# Mutating a minibinder against the ADAMTS5 disintegrin domain

The target was the disintegrin domain of mouse ADAMTS5 (a disintegrin and metalloproteinase with thrombospondin motifs 5).

Target sequence: ELPGQTYDATQQCNLTFGPEYSVCPGMDVCARLWCAVVRQGQMVCLTKKLPAVEGTPCGKGRVCLQGKCVDKTKKKYYSTSS

Starting binder: NLPLEIIIILNDKKGNKIPIPIEFSFPNEYNPDEGADFAIKLIKTLLKEKGMSLSQIKKKLKDPKFQKKIEKEYKKFLKKVKQ

Modelled complex:
């Protein structure tokens, strides 16, 4: 089971930055996880320059694999160990 | 320490949302809210006090010399907040 199956991008933002942080709209979370907060009436997005974890949902029937949002049925035997 | 990048979403005169990325390295001991607050203050200063356009700000923020200046200013900001 991939870690992104356990918690989604919003939960990853909560753990990384805090409970007031959500996923920043319009960003490719599989490339880099951006987390949004509103301060002083201004939306600010933050990242630690890391992608959302492997298996993070990124669309209907799609999950993040190796930085790309892919259909989870196409490369299900793709190796993650080295 | 992992690097932190911040984007502030601004509106241009037509109402389009313009992302302004700001990159600097953060030490582990500081709160991300402080990074967000500094970014807001920096952009307001550049817009208001320096009279820069959004295009000028985006170009300036990519300049490595200015990035180093921002990192020094951020460290000063953090010392004031902790006092």
């Amino acid at each position: 089971e991939l870690p992104g199956q356990t918690y989604d991008a919003t939960q990853q933002c909560n753990l990384t930055f805090g409970p007031e942080y959500s996923v920043c709209p319009g960003m490719d979370v599989c490339a880099r996880l951006w987390c949004a907060v509103v301060r002083q009436g201004q939306m600010v997005c933050l990242t630690k320059k890391l992608p959302a974890v492997e298996g993070t949902p990124c669309g209907k029937g799609r999950v993040c694999l190796q930085g790309k949002c892919v259909d989870k049925t196409k490369k299900k035997y793709y190796s993650t160990s080295s | 320490n992992l690097p932190l990048e911040i984007i502030i979403i601004l509106n241009d005169k037509k109402g389009n949302k313009i992302p302004i990325p700001i990159e600097f390295s953060f030490p582990n001991e500081y709160n991300p809210d402080e990074g967000a607050d500094f970014a807001i203050k920096l952009i307001k200063t550049l817009l208001k006090e320096k009279g820069m356009s959004l295009s000028q700000i985006k170009k300036k923020l990519k300049d490595p010399k200015f990035q180093k200046k921002i990192e020094k200013e951020y460290k000063k900001f953090l010392k004031k907040v902790k006092q």

All structures and binding effects described here were computed, not measured.

1. With I8V, predicted binding improved. Position 8, on the binder's first strand, lay against target Q42 both before and after losing a methylene group. The contacts did not explain the gain, although a smaller side chain may have fitted more easily. This variant became the template, the design on which further mutations were made.

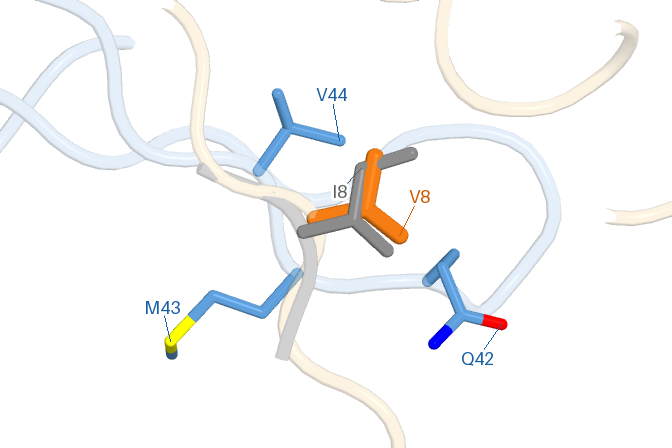
Binder mutation I8V beside target Q42, M43 and V44, with the old side chain gray, the new one orange and target residues blue. Each close-up shows one of several predicted models, with close polar atoms joined by dashes; some don't hold up in repeat predictions, and the text doesn't count them.

2. Checked in silico, V8L looked like a downgrade. Valine had rested against target Q42, whereas leucine only grazed Q42, M43 and V44, and the backbone of binder I9 lost its hydrogen bond to target Q42. The site seemed to prefer a compact, β-branched residue, a shape that also suits strands. The template kept V8.

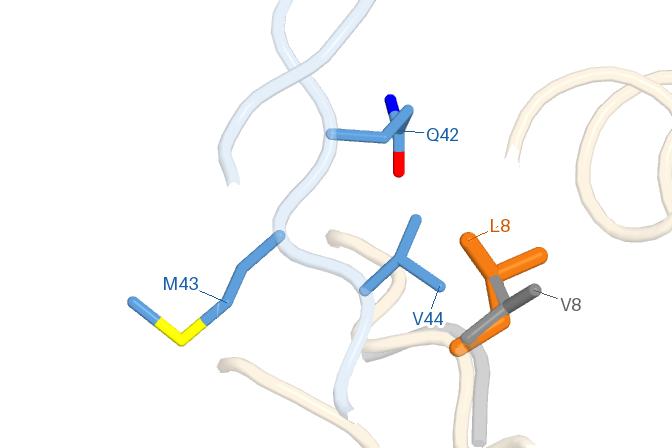
Binder mutation V8L beside target Q42, M43 and V44.

3. For the binder carrying P3S/G35L/A36V/K69E, predicted association was favored over that of the template. On the first helix, A36 had reached only target V44, but valine also met V37, R39 and L46, plausibly filling a largely hydrophobic patch. On the first strand, S3 hydrogen-bonded to target K49, which proline had simply leaned against. Helical positions 35 and 69 made no lasting target contact before or after. All four mutations were carried forward, their contributions unseparated.

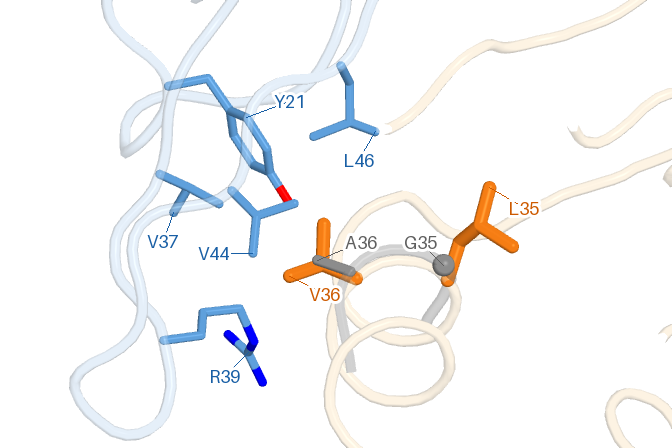
Binder mutations A36V and G35L with target Y21, V37, R39, V44 and L46.

4. When S3I/V8F/E23A/D33K was modeled, the complex was strongly destabilized. On the first helix, D33 had formed a salt bridge with target R39 and hydrogen-bonded to target Y21; lysine lost these interactions and set a positive charge beside the arginine. S3I and the second-strand mutation E23A removed a hydrogen bond and a salt bridge to target K49, while F8 kept valine's partners. Charge repulsion probably contributed, but was not tested alone.

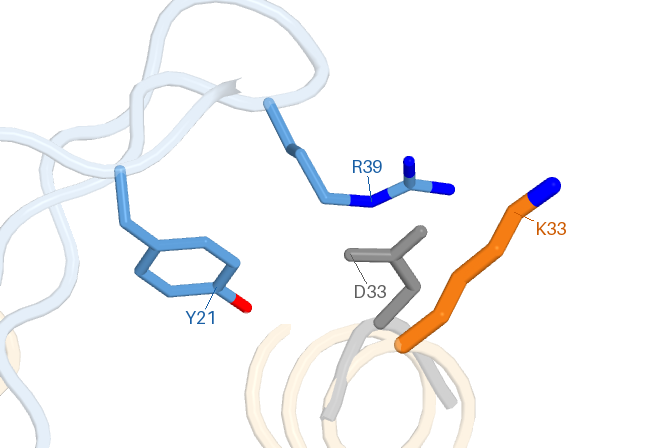
Binder mutation D33K beside target Y21 and R39.

5. With N1Q/I7T, predicted binding held steady. Threonine kept the first strand's backbone hydrogen bond to target C45 but gave up isoleucine's contact with target W34, suggesting that this side-chain contact was dispensable. Neither residue at the binder's N terminus engaged the target steadily. The template was unchanged.

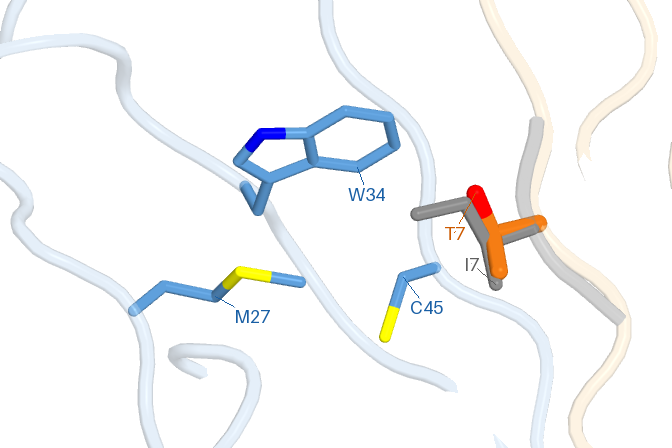
Binder mutation I7T beside target M27, W34 and C45.

6. Evaluated computationally, E23Y/D33Q looked neutral. The salt bridges to target K49 and R39 disappeared, but Q33 hydrogen-bonded to target E20 and R39. The uncharged amide also removed a negative charge from beside that glutamate, which may have offset the losses. Neither mutation was kept.

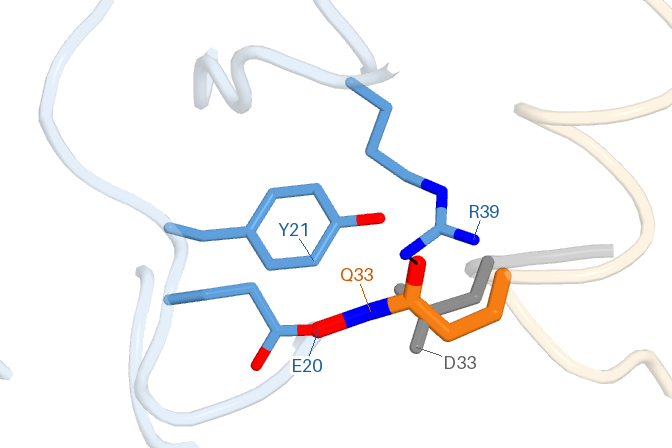
Binder mutation D33Q beside target E20, Y21 and R39.

7. For the binder carrying D33E/V36Y, predicted association was strongly disfavored relative to the template. Both mutations enlarged first-helix residues that had touched target R39. Crowding was a possible cause, but the variant could not be placed reliably on the target, leaving no new contacts to interpret.

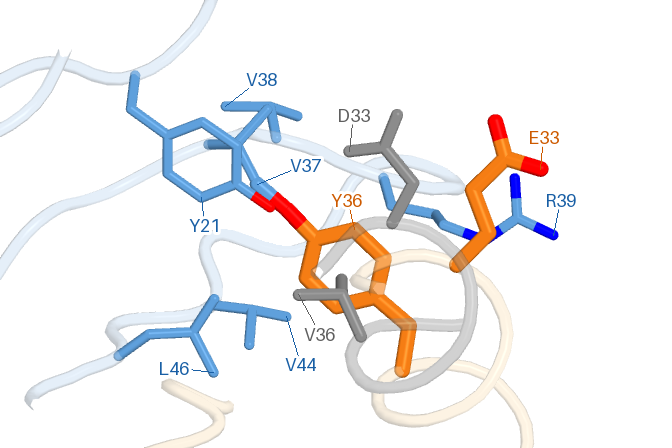
Binder mutations V36Y and D33E with target Y21, V37, V38, R39, V44 and L46.

8. When L10M/E29K was modeled, the complex was slightly stabilized. On the first strand, L10 had scarcely reached target Q42, whereas the longer, flexible methionine settled against it, although binder V8 and I9 lost their contacts with that residue. Loop position 29 had no steady target partner in either form. The small gain could not be assigned to one mutation, and both entered the template.

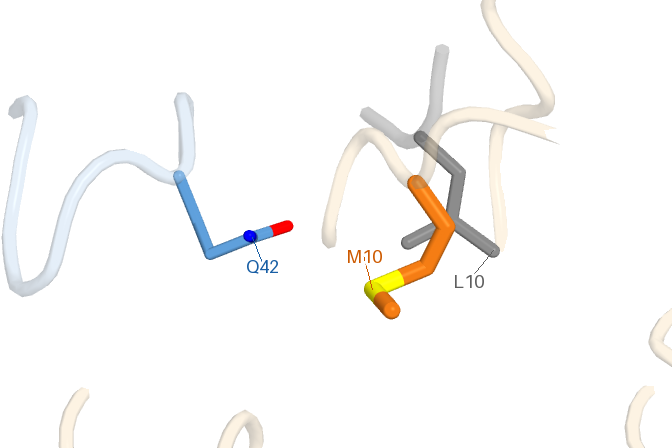
Binder mutation L10M beside target Q42.

9. With E5F/D33W/I40S/K44Q, predicted binding weakened sharply. On the first helix, I40 had lain across target R39, Q40, Q42 and V44, which serine only brushed. W33 touched a broad surface but lost the salt bridge to target R39 and the hydrogen bond to target Y21. On the first strand, F5 kept its backbone bond to target T47 while trading target W34 for K49. A closer contact between binder Q44 and target Q42 evidently did not compensate, and the template stood.

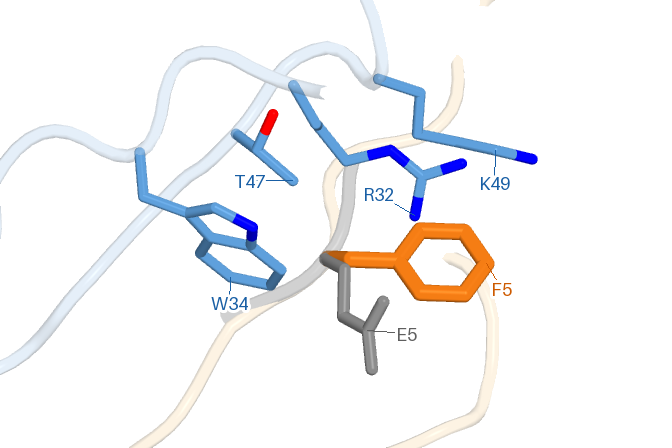
Binder mutation E5F beside target R32, W34, T47 and K49.

10. Checked in silico, L4R/V36Y looked like a step backward. L4 had rested on target F17 and K48, but arginine found no steady partner, and neighboring binder E5 lost its backbone bond to target T47. Y36 retained valine's contacts and added a hydrogen bond to target Y21. Tyrosine could therefore be accommodated in this model, and a loosened first strand was a plausible, though unproven, cause of the decline.

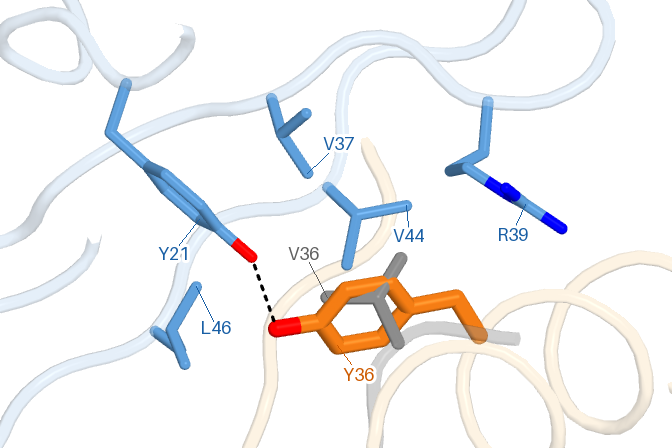
Binder mutation V36Y beside target Y21, V37, R39, V44 and L46.

11. For the binder carrying V36K, computed association was far less favorable than for the template. Lysine still touched target V37, V44 and L46 and gained a hydrogen bond to Y21, but its charge lay close to target R39. Repulsion, together with the cost of placing a charge among hydrophobic side chains, probably outweighed the new bond.

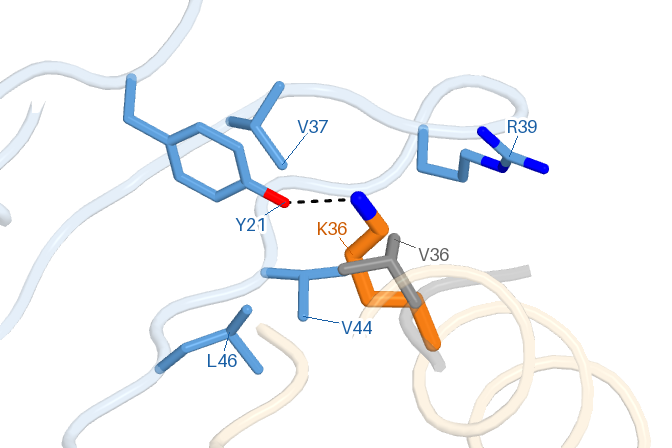
Binder mutation V36K beside target Y21, V37, R39, V44 and L46.

12. When P32I was modeled, the stability of the complex was essentially unaffected. At this first-helix position, proline and isoleucine both lay against target F17 and Y21, whose aromatic rings apparently accepted either nonpolar partner. The template kept P32.

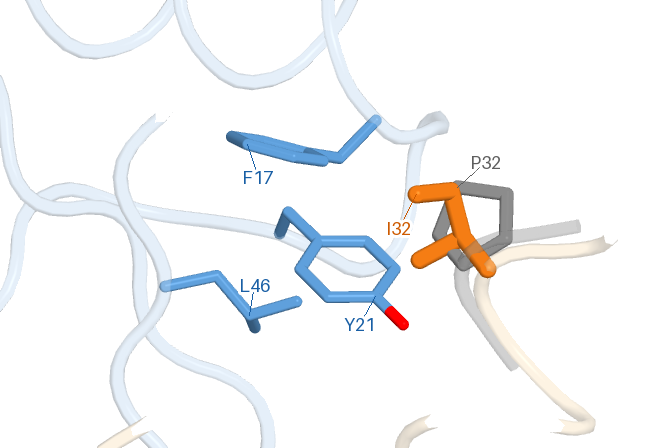
Binder mutation P32I beside target F17, Y21 and L46.

13. With S3I/L4K/V8F/P32S, predicted binding fell steeply. The start of the first strand appeared to shift: I3 met target F17 instead of bonding to K49, while K4 left target F17 to lie along T47, K48 and K49. F8 still touched target V44, and S32 added hydrogen bonds to target Y21 and the F17 backbone. As in variant 10, a positive residue at position 4 gave up a hydrophobic contact, but the accompanying mutations obscured its share of the loss.

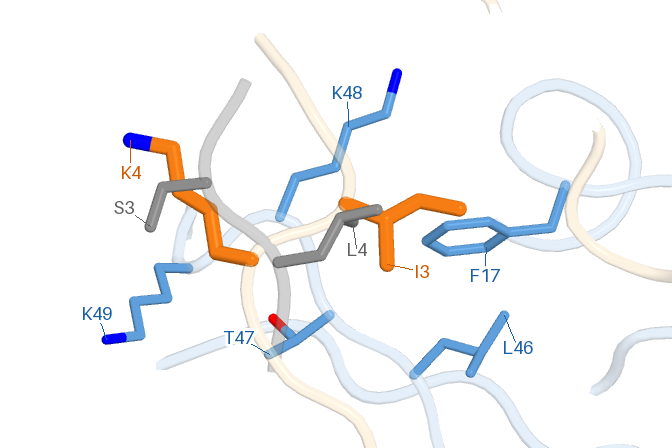
Binder mutations L4K and S3I with target F17, L46, T47, K48 and K49.

14. Assessed in silico, E5T/I9K looked like an even trade. T5 preserved the contact with target W34 and the backbone bond to T47, and K9 preserved both packing and backbone bonding with target M43. These strand positions probably tolerated change because their pairing ran through the main chain. The template was retained.

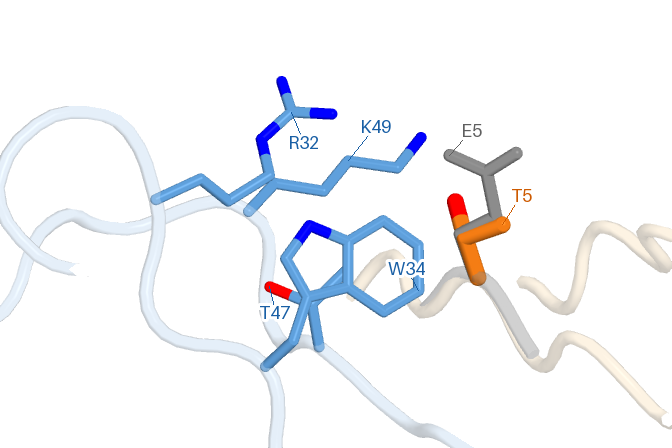
Binder mutation E5T beside target R32, W34, T47 and K49.

15. For the binder carrying V36A, predicted association was disfavored relative to the template. Alanine kept contact with target V44 but no longer reached V37, R39 or L46. This reversal isolated one mutation from variant 3 and indicated that valine contributed in its own right, probably by covering the patch more fully.

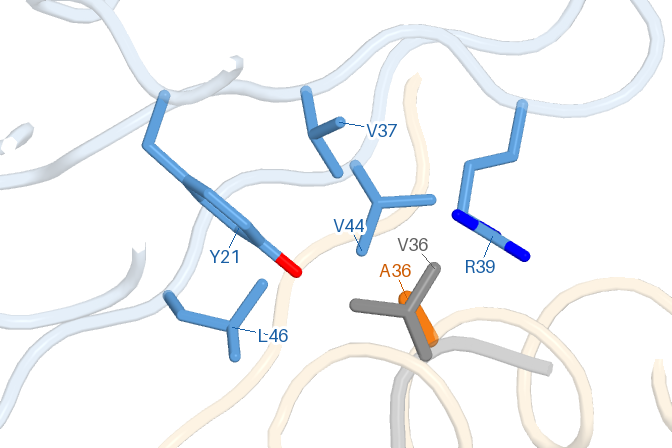
Binder mutation V36A beside target Y21, V37, R39, V44 and L46.

16. When S3Y/M10H was modeled, the complex was destabilized. Tyrosine lay against target K49 without serine's hydrogen bond, and histidine only skimmed target Q42, where methionine had made firm contact. Binder L4 also lost touch with target F17. Changes at either end of the first strand could have been responsible, and neither mutation was kept.

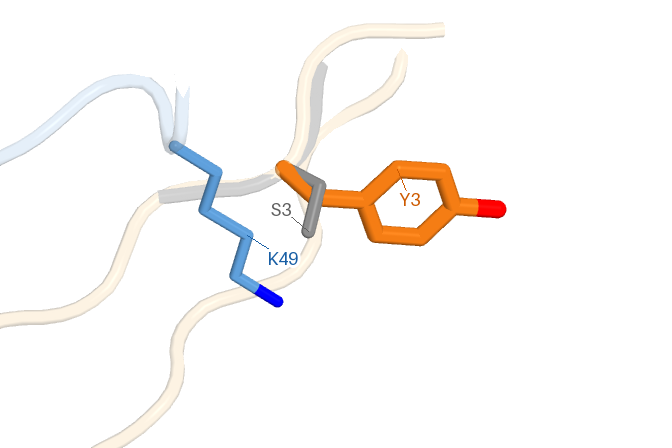
Binder mutation S3Y beside target K49.

The best design was variant 8, which carried P3S/I8V/L10M/E29K/G35L/A36V/K69E. Its interface was modeled with confidence, and it was predicted to bind far better than the starting design.

Final binder: NLSLEIIVIMNDKKGNKIPIPIEFSFPNKYNPDELVDFAIKLIKTLLKEKGMSLSQIKKKLKDPKFQKEIEKEYKKFLKKVKQ

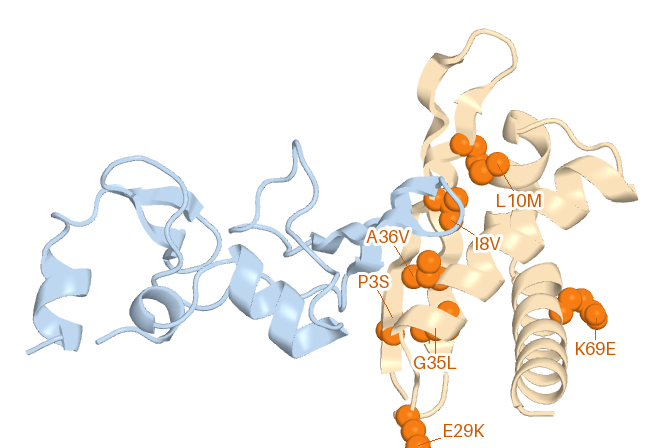
The final complex, with the target pale blue, the binder pale orange and side chains that differ from the start shown as orange spheres.

Taken together, the predictions favored a binder strand paired through the backbones of positions 5, 7 and 9 with target T47, C45 and M43. Those three side chains tolerated some change, whereas position 8 did better with valine than with isoleucine or leucine. The best design also placed hydrophobic L4 on target F17, small polar S3 by target K49 and flexible M10 against target Q42, although the evidence for these came only from combined mutations.

On the binder helix, the clearest predicted preference was for a medium-sized hydrophobic residue, valine, at position 36, facing target V37, V44 and L46. Less directly, the models favored a substantial nonpolar side chain at 40 and a polar partner for target R39 at 33, either aspartate or perhaps glutamine. Position 32 accepted proline or isoleucine. The predictions argued against shrinking position 36 or placing lysine near target R39 and, more tentatively, against a positive charge at position 4 or a bulky aromatic residue at position 8.